The target is a DUF1579 domain-containing protein.

Target sequence: MPAMGPDQPRQKSKGKETVRSLGGLWTLGEGESELPDGTTGRTLMTLGFDPVKGRFVGSFIGSMMTHHWLYEGTLDETANVLTLESSGPNMMGDGAIIPYRDVITLRSPDHRILASYMPDGKGGWSEFMTAQYRRMA

Starting nanobody, numbered sequentially along its chain: EVQLVESGGGVVQPGGSLRLSCAASGSLLIFHILYWYRQAAGIERELIATIRSDGSTEYVDSVKGRFTISRDNSENTMYLQMNSLRAEDTGLYYCAALLIYPFFRLKYWGQGTLVTVSS

This is the structural model for those sequences.
């Protein structure tokens, strides 16, 4: 569990997400939250299905970061699990770009479990974060 | 696991100066916003200084002009330069960092370093 500092549980910032369809082909998620200094952090997530690749594709950007997160993934319809693969700065190291895997499990229409993984250094994957969430991220 | 470790606290006379350091176990470049907080006895923890990835800074009024937050990415360390210290600056000083991963917003805290301003 990634709780850091004295008595600090893993913490979600208060915020909201607005989700829109673009042409029935793409989902656009816009996030807003108030940061501790009173300013607004903004994020944009995109997700769609690419029939040429046969995979989901997406992106994530934010007003506080310069890394362009790019996703590809698959949906296991039997287990209701969406697995998204990306790459980004190593959060546990020197910031070098490493692969990441985000696994989203649908428990019900309003309940999702997210588990995020990074390489364990042995050819496998180590879970570094997990959470349950509502759509207004 | 990401860790933040403060150092540089101590006892100093009123009007004196002290420089606090906050070292990260990983690269500071991964953090999107860095903070200093302080906590006096019996009082809630107070945000006193902020530095953002674009270099912009913010301060609470009680420290403006006396404290300076800065970061040195080559040393992987954030600093708080405290000048013209007063007795009311006594307390535990914490560094904190905000990391935004696409599916998580993560806030990290150090363990704190004690600053005592007294004769």
């Amino acid at each position: 569990m990634p709780a850091m500092g004295p008595d600090q549980p893993r913490q979600k910032s208060k915020g909201k997400e607005t989700v829109r369809s673009l042409g029935g082909l793409w989902t656009l998620g816009e996030g807003e939250s108030e940061l501790p200094d009173g300013t607004t952090g903004r994020t944009l997530m995109t997700l769609g299905f690419d029939p040429v690749k046969g995979r989901f594709v997406g992106s994530f950007i934010g007003s506080m970061m310069t890394h362009h997160w790019l996703y590809e993934g698959t949906l296991d319809e039997t287990a209701n699990v969406l697995t998204l693969e990306s790459s980004g700065p190593n959060m546990m190291g020197d910031g070098a770009i490493i692969p990441y895997r985000d696994v989203i499990t649908l428990r019900s229409p309003d309940h999702r479990i997210l588990a995020s993984y990074m390489p364990d250094g042995k050819g496998g994957w180590s879970e570094f974060m997990t959470a349950q969430y509502r759509r207004m991220a | 696991e990401v860790q933040l470790v403060e150092s540089g606290g101590g006892v100093v006379q009123p009007g004196g100066s002290l420089r606090l350091s906050c070292a990260a176990s990983g690269s500071l470049l991964i953090f999107h916003i860095l903070y200093w907080y302080r906590q006096a006895a019996g009082i809630e923890r107070e945000l006193i200084a902020t530095i953002r990835s674009d270099g912009s800074t913010e301060y609470v009024d009680s420290v403006k002009g006396r404290f300076t937050i800065s970061r040195d990415n080559s040393e992987n360390t954030m600093y708080l330069q405290m000048n013209s210290l007063r007795a009311e600056d006594t307390g535990l000083y914490y560094c904190a960092a905000l990391l935004i991963y696409p599916f998580f917003r993560l806030k990290y805290w150090g363990q704190g370093t004690l600053v005592t301003v007294s004769s």

Nothing here is measured in an assay: all structures and effects on binding are a model's predictions.

## Candidate 1

Q: What does F104Y, which adds a hydroxyl in the binder's CDR3 loop, do?

A: It is predicted to be harmful. Phe104 lies against the target's strand residues Leu114, Ser116, Met129, Thr130 and Ala131. The tyrosine variant cannot be placed reliably, so it is only an inference that this largely nonpolar patch prefers a plain ring. The starting design remains the parent sequence, on which edits are made.

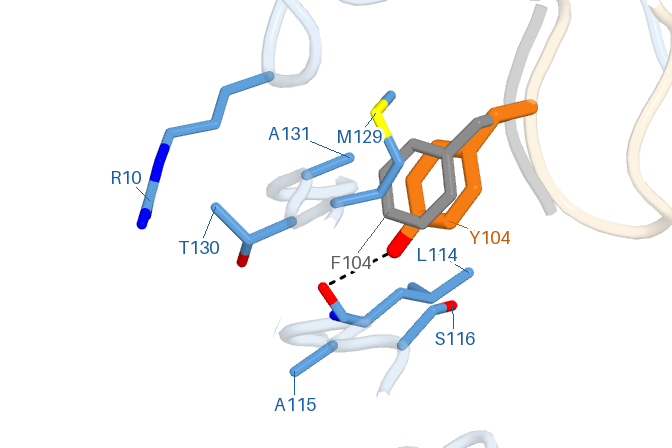
F104Y near target Leu114, Ser116 and Met129, with the old side chain gray, the new one orange and target residues blue. Here and below, any dashes link polar atoms that lie close in one sampled model; a bond that most other predictions lack is treated as absent in the text.

## Candidate 2

Q: How does P102I, also in CDR3, fare?

A: It is far inferior by the score and is dropped. The binder's Pro102 nestles among the target's aromatic Phe60, Trp69 and Tyr71. Isoleucine is also nonpolar, yet yields no dependable complex, which suggests that proline's compact ring or its restraint on the backbone matters.

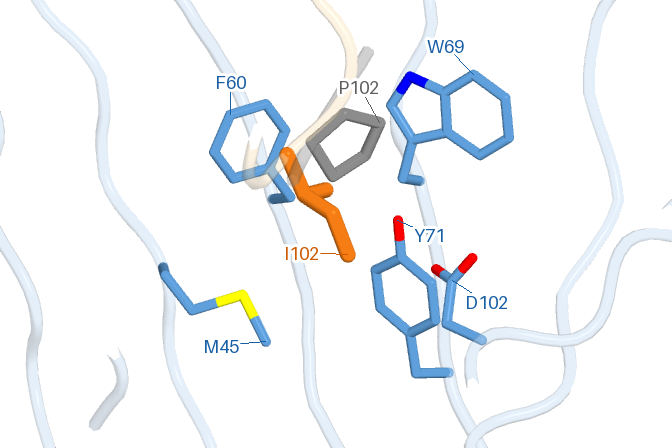
P102I beside target Phe60, Trp69 and Tyr71.

## Candidate 3

Q: What about a positive charge at that position, with P102K?

A: This is predicted to be deleterious, though less so than isoleucine, and the parent sequence stays. Lysine is long and flexible, plausibly a poor substitute for a rigid ring among aromatic side chains. Its own contacts are uncertain here.

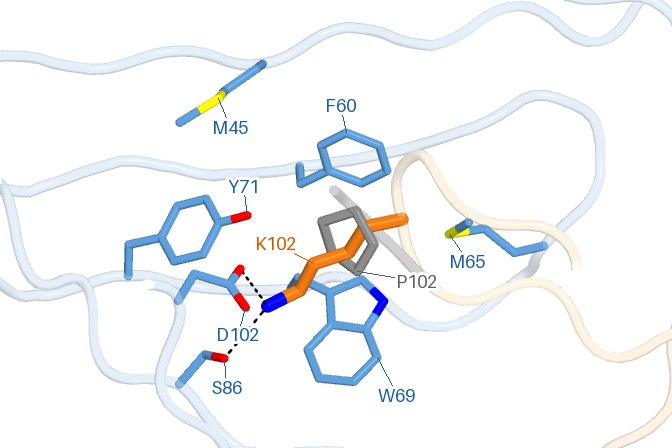
P102K with target Phe60, Trp69, Tyr71, Ser86 and Asp102.

## Candidate 4

Q: What follows when F104D exchanges an aromatic ring for an acid?

A: The edit is predicted to be very harmful and is discarded. No trustworthy binding geometry emerges. Aspartate probably cannot cover the target's Leu114 and Met129 as phenylalanine does, and burying its charge there would be costly.

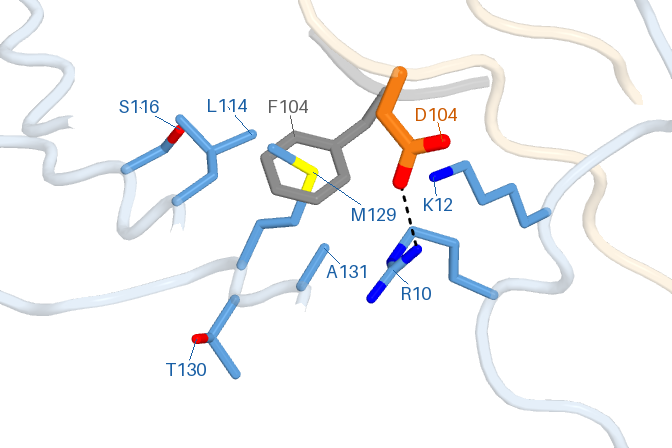
F104D with target Arg10, Lys12, Leu114 and Met129.

## Candidate 5

Q: How do P102M and Y108W, both in CDR3, perform together?

A: The pair is predicted to be strongly deleterious, so neither is kept. The binder's Tyr108 has no regular partner on the target, whereas its Pro102 sits in the aromatic cluster. Losing proline is the likelier cause, but the edits are not separated and the new complex is uncertain.

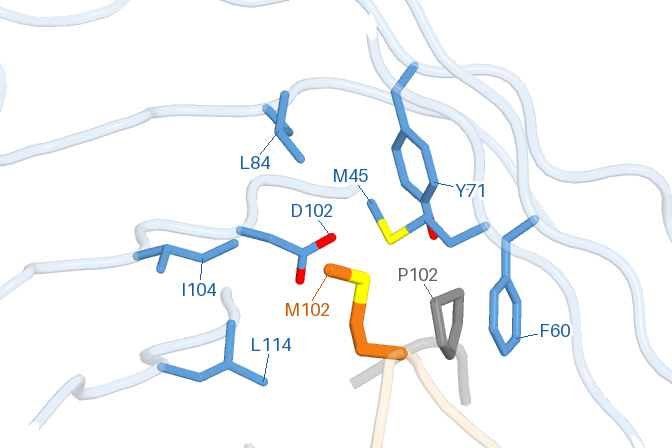
P102M among target Met45, Phe60, Tyr71 and Leu84.

## Candidate 6

Q: What is the effect of G26Y in CDR1?

A: The candidate is inferior by the score and is set aside. The binder's Gly26 only grazes the target's loop residue Gly93, and the variant has no reliable placement. Contacts explain little here, although tyrosine might crowd the loop or restrict a backbone shape that glycine allows.

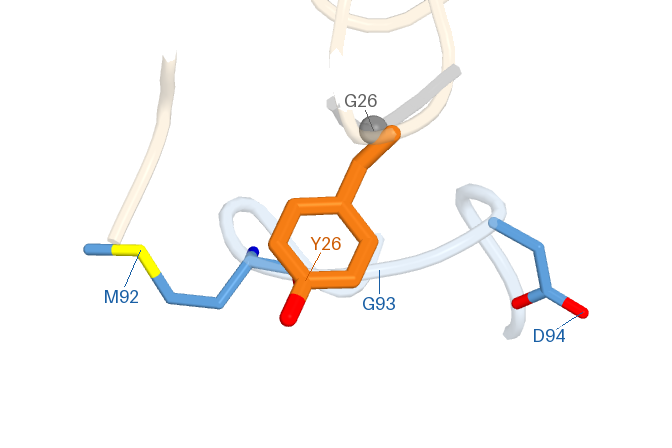
G26Y, laid onto the parent sequence's pose, near target Met92, Gly93 and Asp94.

## Candidate 7

Q: How does CDR3 respond to F103K?

A: The change is predicted to be highly deleterious, and Phe103 stays. That binder ring touches the target's Met45, Tyr71, Leu84, Asp102, Ile104 and Leu114. Lysine could in principle pair with the aspartate, but no convincing arrangement appears. The mostly hydrophobic surroundings seem to matter more than the available charge.

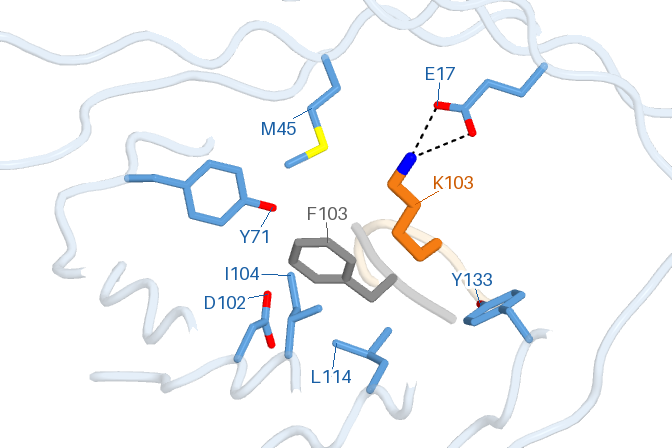
F103K with target Met45, Tyr71, Asp102, Ile104 and Leu114.

## Candidate 8

Q: Where does P102N combined with Y108E rank?

A: It is far inferior to the parent sequence by the score and is not carried forward. Asparagine would bring a polar amide to the aromatic cluster, while glutamate adds charge at a position without steady contact. With no dependable structure, neither edit can be assigned the loss.

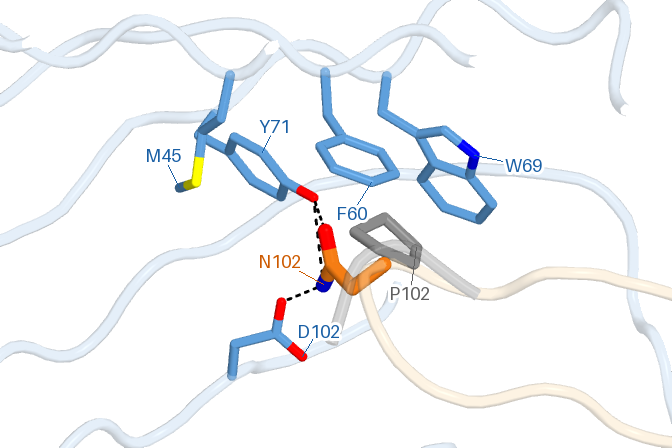
P102N near target Phe60, Trp69 and Tyr71.

## Candidate 9

Q: What happens with S53I in CDR2 plus P102L?

A: Together they are predicted to be very harmful, and both are dropped. The binder's Ser53 merely brushes the target's Met64, and the variant's contacts are unresolved. Leucine may share isoleucine's difficulty in replacing proline, though S53I could also contribute.

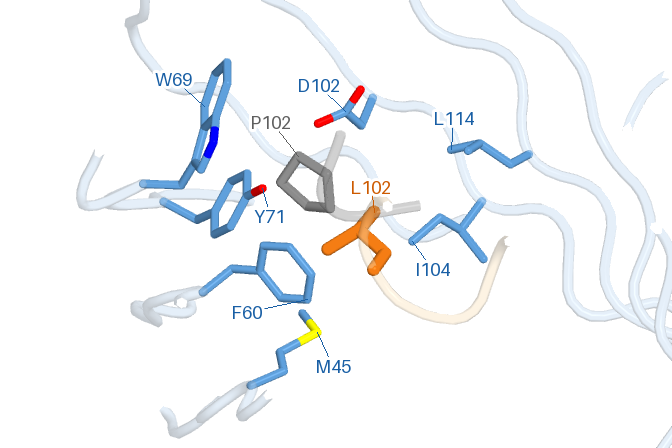
P102L among target Met45, Phe60, Trp69 and Tyr71.

## Candidate 10

Q: What comes of pairing P102K with the CDR3 charge reversal R105E?

A: The combination is predicted to be strongly deleterious, leaving the parent sequence unchanged. The binder's Arg105 donates a hydrogen bond to the target's Ser33, which a glutamate side chain normally cannot do. P102K alone costs less, so R105E appears to add harm, although the model cannot settle on a complex that shows how.

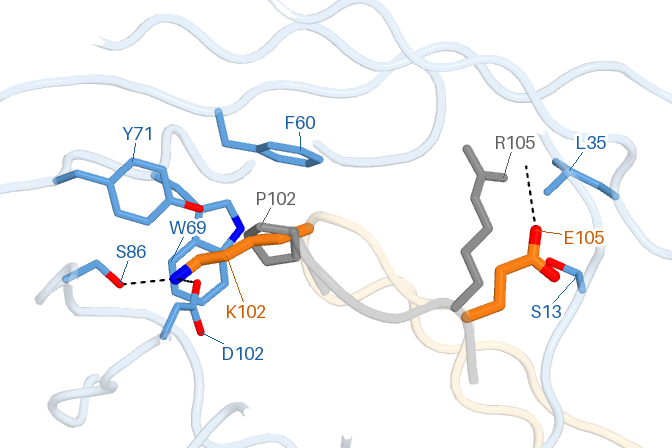
P102K and R105E with target Ser13, Leu35, Trp69, Tyr71 and Asp102.

## Candidate 11

Q: What does I100F, a larger side chain in CDR3, do?

A: It is predicted to be beneficial, and this candidate becomes the parent sequence. The binder's Ile100 rests against the target's loop residues Met64 and Met65. Phenylalanine keeps both and also reaches the target's Leu35. The ring plausibly fills more of this hydrophobic space, and flexible methionines generally fit well against aromatic faces.

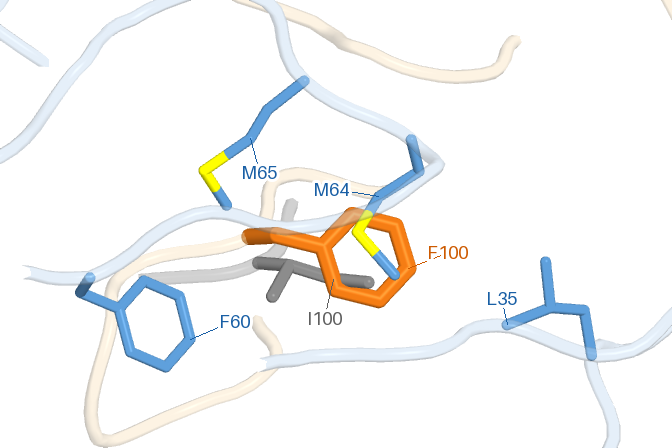
I100F with target Leu35, Phe60, Met64 and Met65.

## Candidate 12

Q: How do R52K in CDR2 and F104L fare together?

A: They are far inferior by the score and are not kept. The binder's Arg52 forms a salt bridge with the target's Asp37, and its Phe104 covers the patch around target Leu114 and Met129. The replacements preserve charge and hydrophobicity, respectively, so shape may be the issue. The variant cannot be positioned with confidence, and either edit could be responsible.

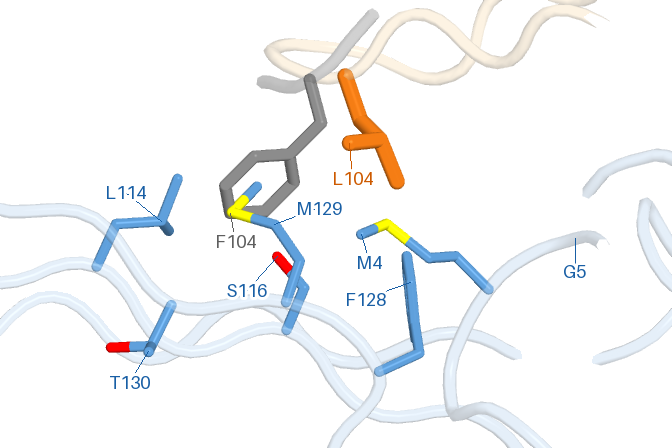
F104L near target Leu114, Ser116, Phe128 and Met129.

## Candidate 13

Q: What is the result of two CDR2 edits, S53L and E58R?

A: The pair is predicted to be helpful, and both join I100F in the parent sequence. Glu58 has no steady target contact, but Arg58 lies against the target's Asp37 and Thr39 and forms a salt bridge with the aspartate. The binder's Arg52 also gains a hydrogen bond to Thr39. Leu53 makes no lasting contact, where serine had skimmed target Met64. Replacing a negative charge with a positive one near an acid is the likelier explanation, though neither edit is tested alone.

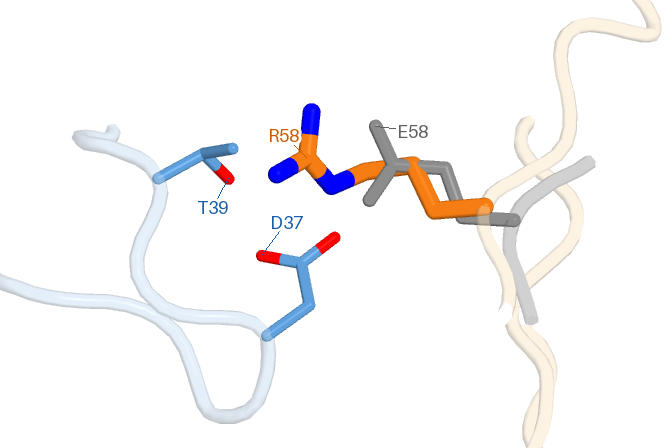
E58R beside target Asp37 and Thr39.

## Candidate 14

Q: How does the CDR3 combination of Y101R and F104Y compare?

A: It is inferior by the score, so the parent sequence stands. The binder's Tyr101 touches target Trp69, Met91, Tyr100 and Phe128 and hydrogen-bonds to target Asp102. Arginine makes a salt bridge with that acid but gives up Phe128. The binder's Tyr104 gains Phe128 and a hydrogen bond to target Ser116, while leaving Thr130 and Ala131.

Elsewhere, binder Arg58 loses its salt bridge, and binder Phe103 and Leu106 part from target Tyr71 and Met129, respectively. The new polar bonds apparently do not repay these losses. Since F104Y is unfavorable alone, the effect of Y101R remains unclear.

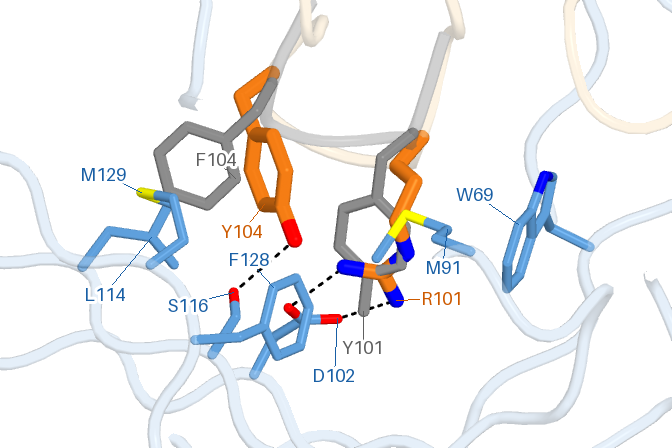
Y101R and F104Y with target Trp69, Met91, Asp102, Ser116 and Phe128.

## Candidate 15

Q: What does R58K in CDR2 do?

A: It is predicted to be neutral, and the parent sequence keeps Arg58. Lysine still touches the target's Asp37, with a hydrogen bond to its backbone in place of the salt bridge. Contact with target Thr39 goes, as does that between binder Leu98 and target Pro36. A positive charge near Asp37 may count for more than its exact geometry.

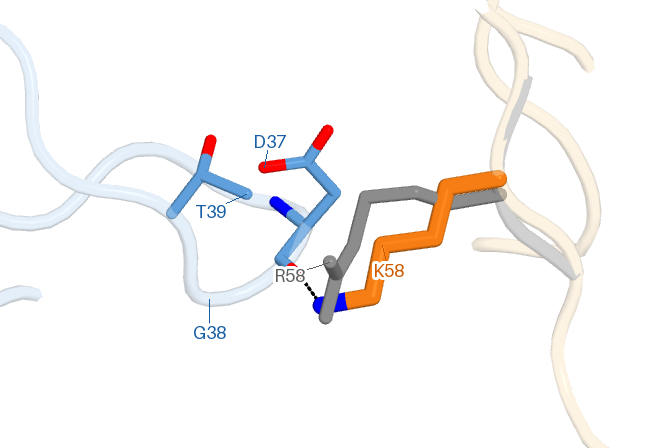
R58K with target Asp37, Gly38 and Thr39.

## Candidate 16

Q: What happens when P102K is joined by L106T in CDR3?

A: The candidate is predicted to be harmful and is dropped. Lys102 keeps proline's aromatic neighbors, hydrogen-bonds to the target's Ser86 and forms a salt bridge with the target's Asp102. These bonds may explain why lysine alone costs less than isoleucine. The smaller Thr106, however, scarcely reaches target Met129, on which leucine rested.

Other binder residues adjust: Tyr101 gains target Ser116, Phe103 trades target Tyr71 and Asp102 for Phe60, and Ile30 loses target Met91. Added bonds need not offset the cost of burying a charge and disturbing the fit.

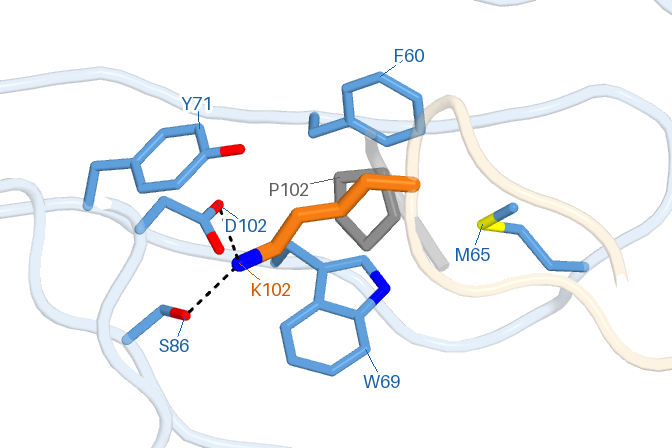
P102K among target Phe60, Trp69, Tyr71, Ser86 and Asp102.

## Candidate 17

Q: How does P102Y, offering a ring to the target's aromatic cluster, fare?

A: It is predicted to be highly deleterious, and Pro102 is retained. The model finds no reliable way to seat this variant. Tyrosine is probably too bulky for the space by target Phe60, Trp69 and Tyr71, and it lacks proline's backbone constraint.

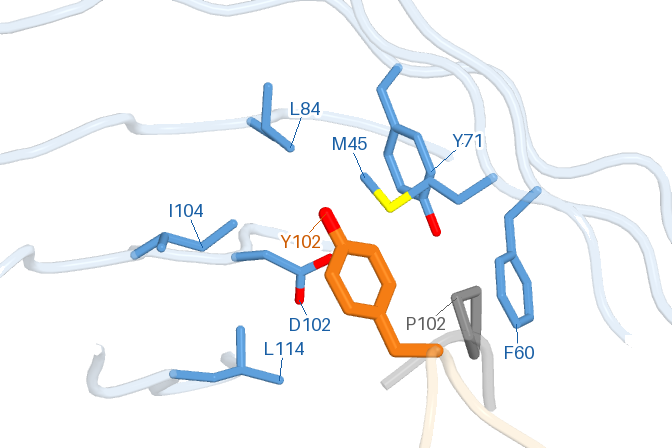
P102Y with target Met45, Phe60, Tyr71 and Leu84.

## Candidate 18

Q: What is the effect of L28N in CDR1?

A: The candidate is far superior by the score and becomes the parent sequence. Leu28 has no steady target contact, and Asn28 only brushes the target's Met91 and Gly93, but the binder shifts its position. Its Ser27 now hydrogen-bonds to the backbone of target Met91 and touches Met92, while its Phe31 meets target Pro89. In exchange, binder Ser27, Ile30 and His32 leave target Asp94, Met91 and Met64, respectively.

Asparagine's own contacts do not explain so large a gain. It may act indirectly, favoring a CDR1 shape that suits the target's loop.

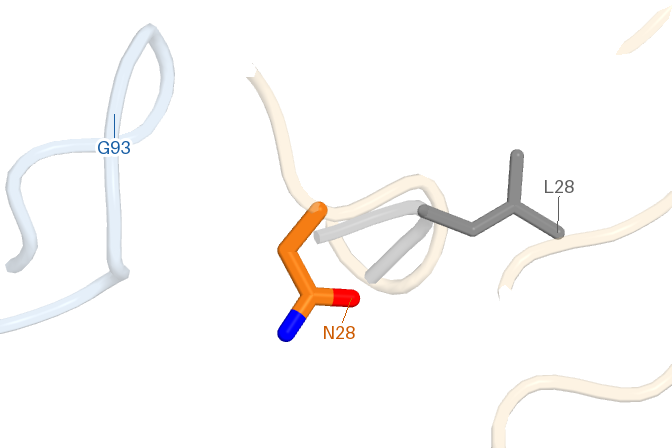
L28N near target Gly93.

## The resulting design

The best design overall is candidate 18, which carries L28N, S53L, E58R and I100F. It is far superior to the start by the score, and its interface is predicted with confidence.

Final sequence: EVQLVESGGGVVQPGGSLRLSCAASGSNLIFHILYWYRQAAGIERELIATIRLDGSTRYVDSVKGRFTISRDNSENTMYLQMNSLRAEDTGLYYCAALLFYPFFRLKYWGQGTLVTVSS

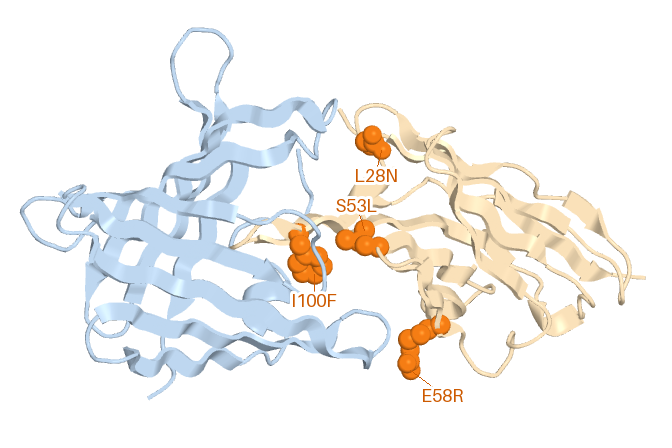
The whole final complex, with the target pale blue, the binder pale orange and side chains that differ from the start as orange spheres.

The predictions favor a hydrophobic CDR3 lying across the target's strands. They prefer proline at binder position 102, against target Phe60, Trp69 and Tyr71, and phenylalanine at 103 and 104, against the surface that includes target Met45, Leu114 and Met129. Phenylalanine at binder position 100 extends this core to target Leu35 and Met64. In the final model, binder Tyr101 hydrogen-bonds to target Tyr100, and binder Arg105 to target Ser33.

Around that core, the favored designs have positive side chains at binder positions 52 and 58 near target Asp37, with arginine and lysine about equal at 58. Binder Leu53 ends up against target Met65 and Thr66, though its separate value is unknown. In CDR1, asparagine is preferred to leucine at 28, with Ser27 and Phe31 engaging the target around Met91.

The predictions argue against replacing the binder's Pro102, putting lysine at 103, putting aspartate or tyrosine at 104, reversing the charge at 105, or placing tyrosine at 26. In the core, they favor preserving the nonpolar fit over trading it for new hydrogen bonds or salt bridges.